The target is a DUF234 domain-containing protein from Bacteroidales. Its binding site consists of an exposed strand edge and the helices and loops around it, and the binder is a 72-residue miniprotein.

Target sequence: MGLSFELVCLSHHKQIKIALRIAGVGTSVSTWRSKTDSENGIPGFQIDLIIERADRIIHLCEMKFSTDLYGITDSYESKLRERTGLLCLATKNKKALVITFVTTYGMVNGKHKSIVHSEVKMDDLFNS

Starting binder: QREYEAYIRIPADEVRPGSEEALRGALPASPLASIEILEARRVRDASEVPPEIDAPVLPGWVLFAVRYRLRR

At the start, binder Tyr7 and Arg9 pair backbone to backbone with target Arg33 and Thr31. Binder Ala6, Ile8, Leu27 and Tyr68 gather around target Trp32, while binder Trp61 lies against a patch that includes target Leu10 and His13. All structures and binding outcomes here come from computation, with nothing measured in the lab. Each round alters the parent sequence, meaning the best design so far.

Is A26H an upgrade? No, the prediction is more of a sidegrade. Ala26, in the binder's first helix, hydrogen-bonds through its backbone to target Ser30, whereas histidine only grazes target Ser28 and Val29. A hydrogen bond from binder Arg9 to target Thr31 also goes, so neither bond seems essential. The parent sequence stands.

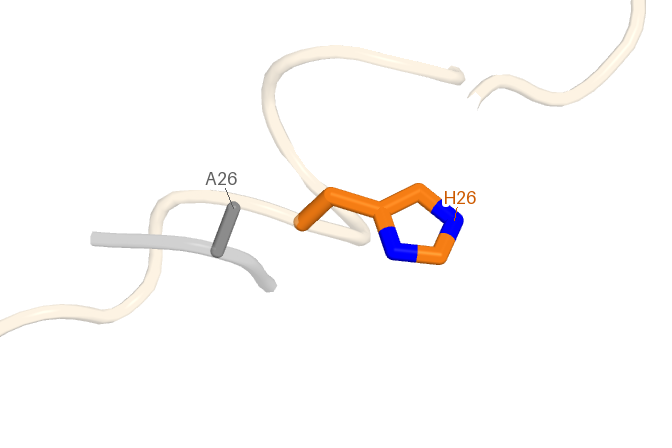
A26H, with the old binder overlaid on the new pose, the old side chain gray and the new one orange; target residues, blue in close-ups, are too distant to appear here. Each close-up shows one of several predicted models, with close polar atoms joined by dashes; the discussion ignores those that don't recur across predictions.

What does Y4S/W61V do to binding? It weakens predicted binding and is dropped. On the binder's first strand, Ser4 gains a hydrogen bond to target Asp37 but gives up tyrosine's contact with Ile42. On the third strand, Trp61 bonds to the backbone of target Leu10 and spreads across Leu10, His13 and Val29 through Thr31, while valine reaches only Leu10. Losing aromatic surface is a plausible cause, although the pose shifts and the changes cannot be separated.

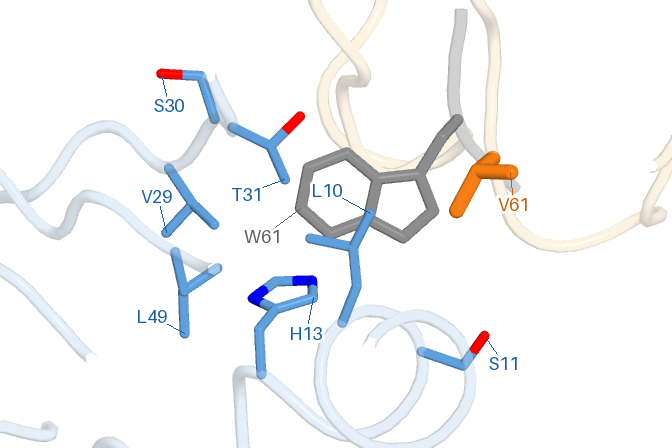
W61V beside target Leu10, Ser11, His13, Val29, Ser30, Thr31 and Leu49.

Would swapping the parent sequence for E5L/I10T improve our hit? No, it is modelled as a lateral change. Both positions lie on the binder's first strand, where residue 5 stays at the fringe of the interface. Ile10 rests on target Ser30, and threonine instead offers a hydrogen bond to the backbone of target Val29. Binder Trp61 loses part of its hold, so gains and losses may cancel.

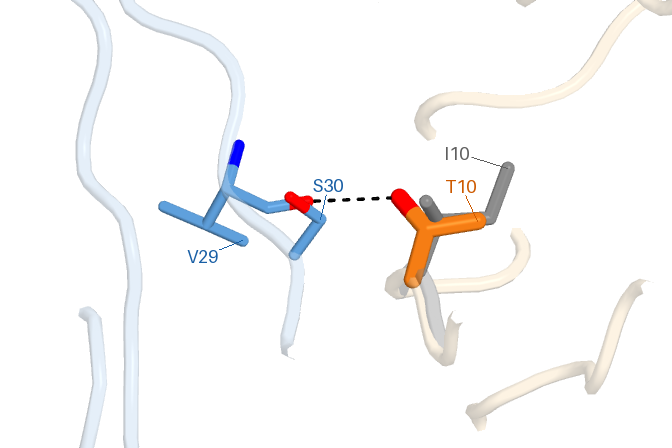
I10T with target Val29 and Ser30.

Is E14Q an upgrade? No, its predicted binding is about level. In this binder loop, glutamine keeps glutamate's hydrogen bond to the backbone of target Val29, adds one to Ser28 and leans on both residues. Binder Arg9 meanwhile loses a bond to target Thr31. Richer local contacts need not make a better design.

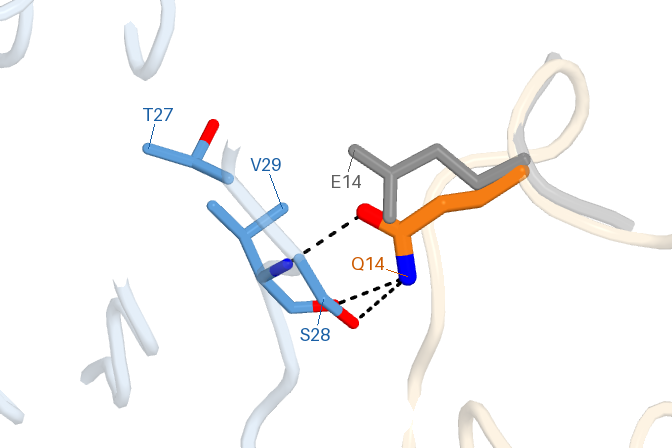
E14Q near target Thr27, Ser28 and Val29.

What does I53V do to binding? Nothing notable; computed binding holds steady. Binder Ile53 sits in a loop against target Arg33 and Lys35, which the shorter valine scarcely reaches. That packing seems dispensable here.

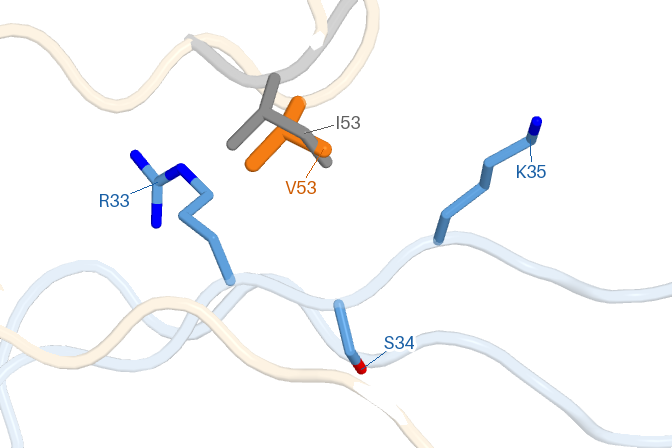
I53V alongside target Arg33, Ser34 and Lys35.

Would moving to R9E/E14S improve our hit? No, the predicted move is sideways. Despite the charge reversal, binder Glu9 keeps arginine's hydrogen bonds and packing with target Thr31, probably because much of that interaction runs through the backbone. Binder Ser14 has no lasting partner in place of target Val29, and the pose shifts.

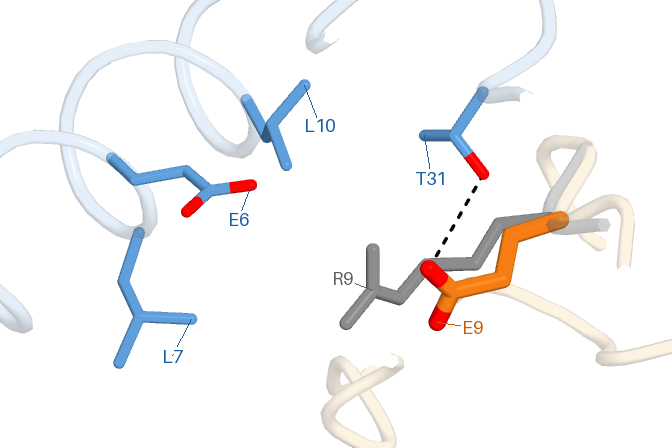
R9E among target Glu6, Leu7, Leu10 and Thr31.

Is R9H an upgrade? Yes, a predicted upgrade, and it enters the parent sequence. Histidine makes the same kinds of contact with target Thr31 as arginine, so the local contacts do not explain the gain. Elsewhere, binder Pro31 picks up target Ile50 and binder Leu32 meets target Trp32, while binder Leu58 and Trp61 shed some packing. The benefit may come from subtly different seating.

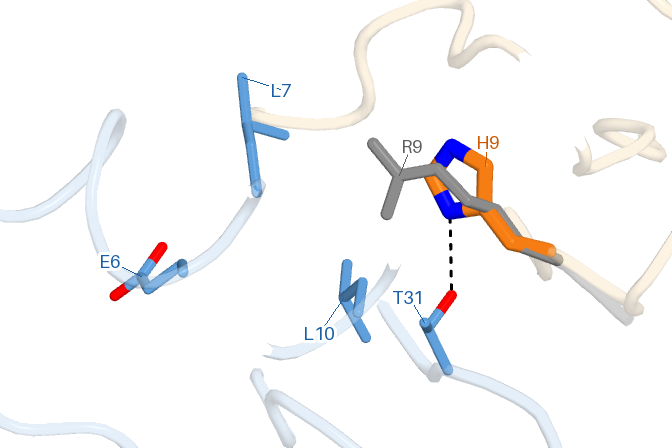
R9H among target Glu6, Leu7, Leu10 and Thr31.

What does I8E/A55S do to binding? It greatly weakens predicted binding and is discarded. Binder Glu8 still lies on target Trp32, but it puts a carboxylate where isoleucine offers hydrocarbon. In a binder loop, Ser55 loses alanine's faint touch on target Arg33. Shielding a charge from water is costly, which makes Glu8 the likelier culprit, though neither change is tested alone.

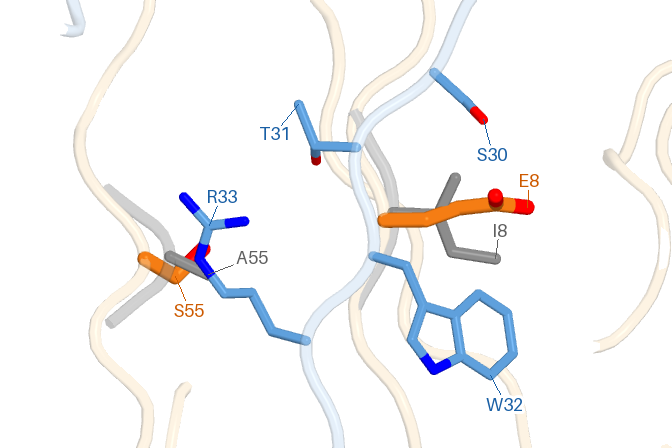
I8E/A55S with target Ser30, Thr31, Trp32 and Arg33.

Would replacing the parent sequence with the Y4R variant help? No, the computed result is about the same, and the variant is set aside. Like tyrosine, arginine at binder position 4 rests on target Ile42, as its long hydrocarbon stem allows. It adds a salt bridge to target Asp37, which may be worth little if water competes for both charges.

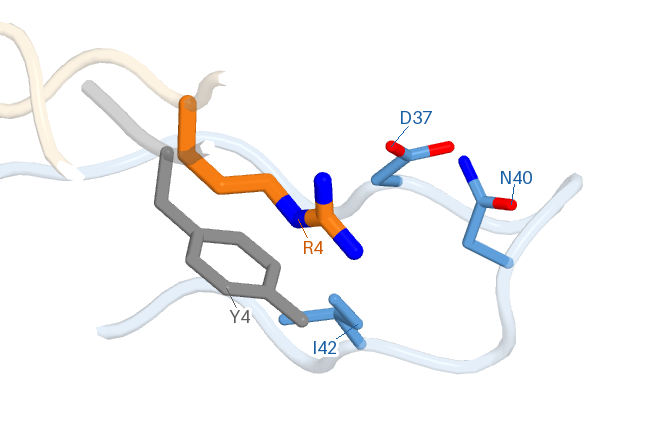
Y4R near target Asp37, Asn40 and Ile42.

Is R2L/L58F an upgrade? No, it is predicted to be a sidegrade. Both changes fall in binder loops. Leu2 keeps arginine's contact with target Asn40 but forfeits its current salt bridge to Asp37. Phe58 covers target Leu7 and Leu10, where leucine now covers only Leu7. The extra nonpolar contact brings no evident net benefit.

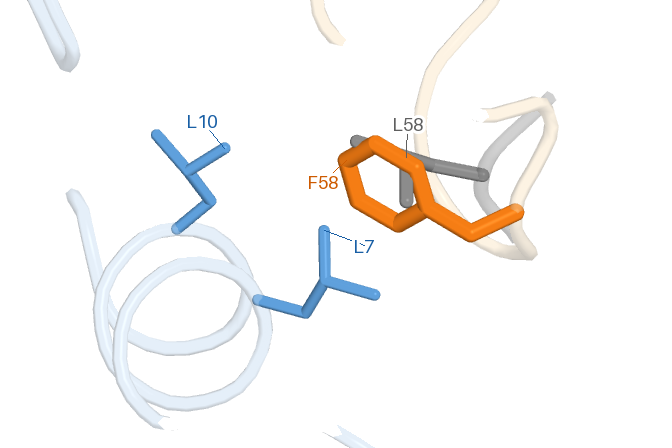
L58F beside target Leu7 and Leu10.

What does A33D do to binding? Very little, by the prediction. Ala33, in the binder's second helix, brushes target Thr91 and Lys95, and aspartate brushes Ala90 and Thr91. No salt bridge to the lysine forms, so a nearby opposite charge is no guarantee of a partner.

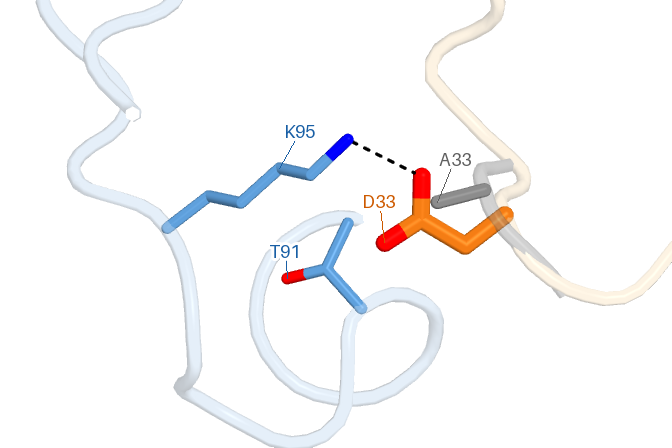
A33D with target Thr91 and Lys95.

Would swapping in S30G/P31V improve our hit? Yes, it is a predicted improvement, and both changes carry forward. In the binder's second helix, residue 30 trades glancing contacts with target Trp32 and Glu52 for others with Thr91 and Asn93. Binder Pro31 touches target Trp32, Ile47, Ile50 and Leu87, whereas valine keeps only Trp32, and binder Leu32 leaves that ring. Thinner packing does not explain a gain. Adding glycine and removing proline both free the backbone, which might let the helix settle more comfortably.

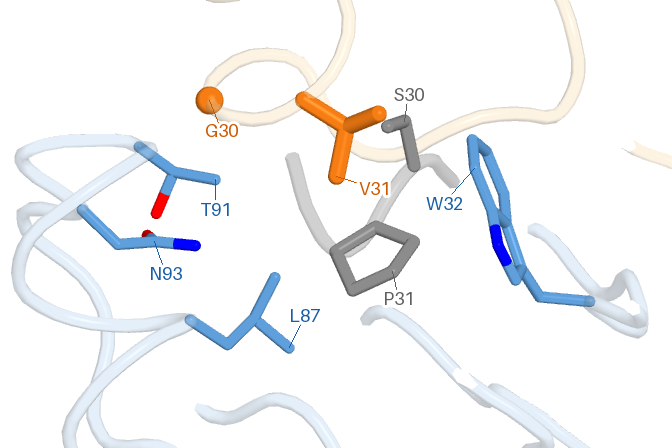
S30G/P31V with target Trp32, Leu87, Thr91 and Asn93, the old binder overlaid on the new pose.

Is D13E/E52D an upgrade? No, the modelled result is a sidegrade. Both binder loop residues keep their charge and change their length. Glu13 preserves the salt bridge to target Lys14, while the shorter Asp52 largely withdraws from target Lys35. Exact reach appears to matter little for this pair.

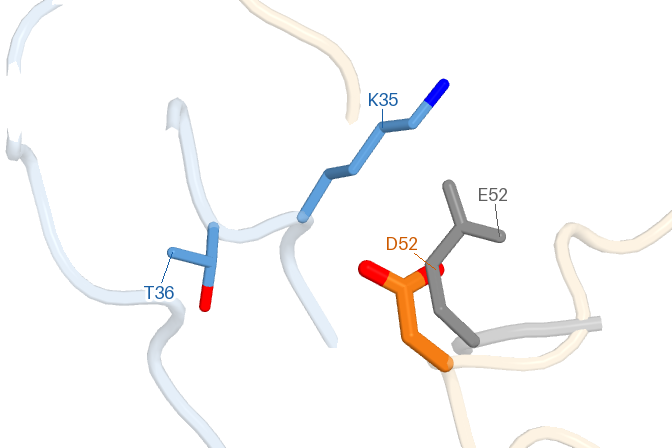
E52D beside target Lys35 and Thr36.

What does A6W do to binding? It sharply weakens predicted binding and is rejected. On the binder's first strand, tryptophan keeps alanine's contact with target Trp32 and adds target Ser34. However, binder Ile8, Leu27 and Val31 all lose Trp32, and new contacts with target Ser28 and Glu52 do not compensate. The bulky ring probably crowds out neighbors for which alanine leaves room.

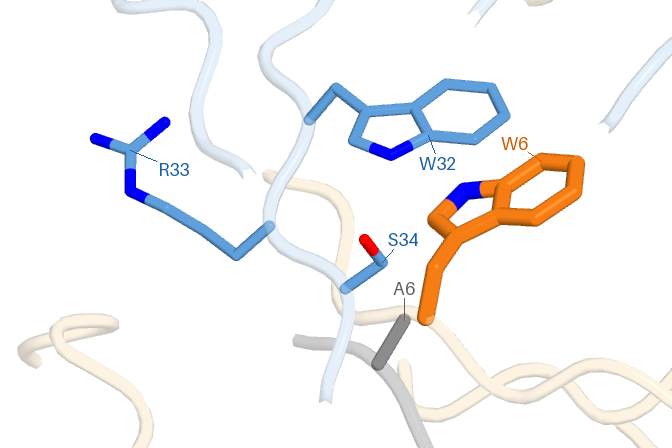
A6W with target Trp32, Arg33 and Ser34.

Would trading the parent sequence for Y7Q/V31K improve our hit? No, it is a large predicted setback. Binder Gln7 retains the backbone pairing with target Arg33. Binder Lys31, however, lies against target Glu52 where valine meets Trp32, and binder Leu27 also loses that ring. A charge disrupting the nonpolar cluster is a reasonable reading, although losing tyrosine may contribute.

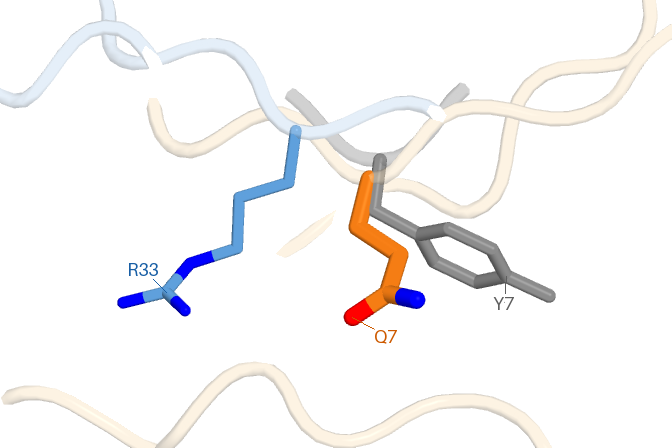
Y7Q beside target Arg33.

Is A26I/I53Q an upgrade? No, it is a steep computed downgrade. Binder residue 26 remains only loosely in touch with the target, while Gln53 exchanges isoleucine's packing on target Lys35 for a hydrogen bond to the backbone of Arg33. Binder Ala55 also comes off target Arg33. Since A26H and I53V are tolerated in an earlier parent sequence, the trouble may be a beta-branched residue in the helix or a polar one at 53. The contacts do not settle it.

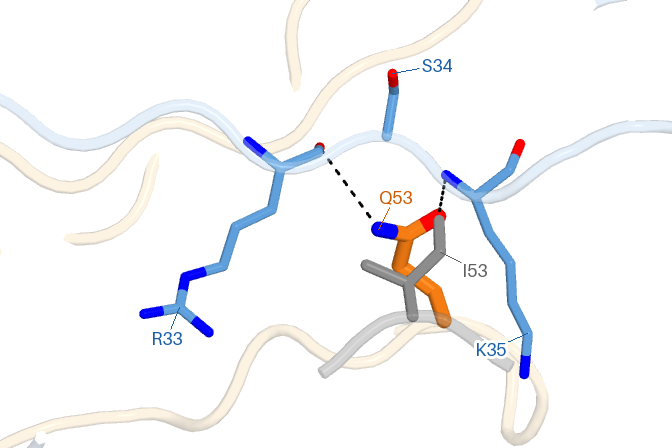
I53Q alongside target Arg33, Ser34 and Lys35.

What does Y4R/A29R do to binding? It strengthens predicted binding, and the variant becomes the parent sequence. Binder Arg4 maintains the contact with target Ile42. In the second helix, Ala29 hardly reaches target Glu52, but arginine engages it through a salt bridge and a backbone hydrogen bond. Binder Ala33 and Ser34 also bond to target Lys92, with Ser34 leaving target Ala90. The earlier neutral result for Y4R points toward Arg29, though that was another background and the changes could cooperate.

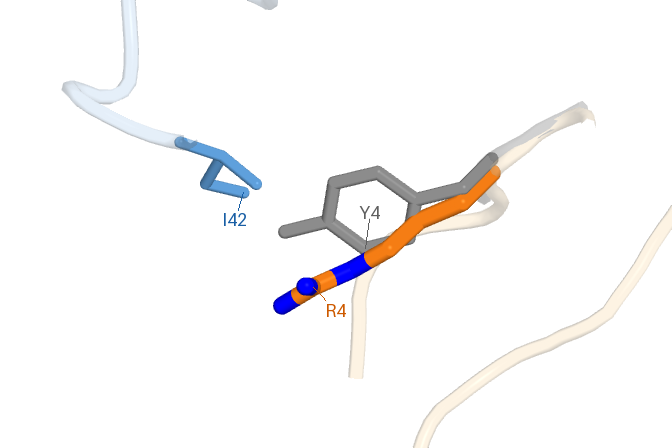
Y4R next to target Ile42.

Would switching to P28S/P56I improve our hit? No, a major setback is predicted. In the binder's loops, Ser28 loses proline's light contacts around target Ser30 and Ile50, while Ile56 sits more firmly on target Leu7. Binder Leu27 and Val31 come off target Trp32, although Leu32 moves onto it, and binder Arg29 loses its backbone bond to target Glu52. Proline restricts a loop's shape, so either or both may help position these contacts.

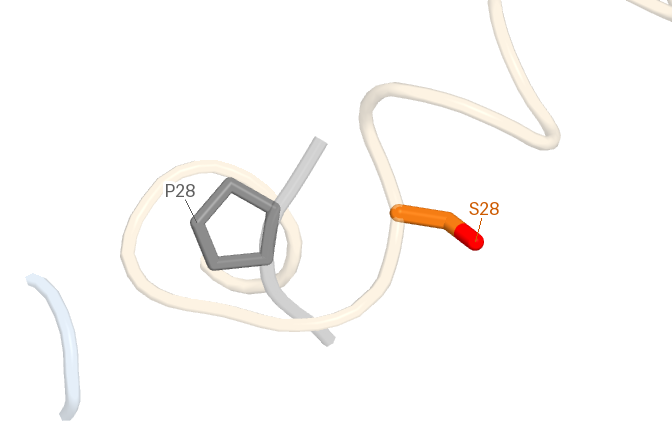
P28S, with the old binder overlaid on the new pose and no target residue near enough to show.

The best design overall carries Y4R/R9H/A29R/S30G/P31V and is predicted to bind far better than the starting binder, with a confidently modelled interface.

Final binder: QREREAYIHIPADEVRPGSEEALRGALPRGVLASIEILEARRVRDASEVPPEIDAPVLPGWVLFAVRYRLRR

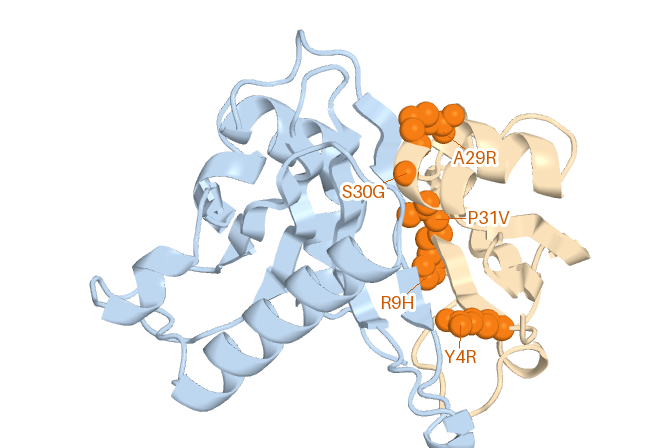
The final complex, with the target pale blue, the binder pale orange and side chains that differ from the start as orange spheres.

The predictions favor a binder that pairs its backbone at positions 7 and 9 with target Arg33 and Thr31, with histidine the best residue tried at 9. They also favor surrounding target Trp32 with a small Ala6, nonpolar Ile8, Leu27 and Val31, and aromatic Tyr68. On the flanks, the preferred design sets a broad Trp61 against target Leu10, His13 and Val29, an acid at 13 against target Lys14, and a nonpolar residue at 53 beside target Lys35. Gly30 is favored together with Val31, as is Arg29 facing target Glu52 together with Arg4 on target Ile42.

The predictions argue most clearly against bulk at binder position 6. Paired changes also counsel against charge at 8 or 31, shrinking residues 4 and 61, combining Ile26 with Gln53, and replacing the prolines at 28 and 56. Added contacts at the rim often make little predicted difference, so keeping the cluster around target Trp32 intact appears to come first.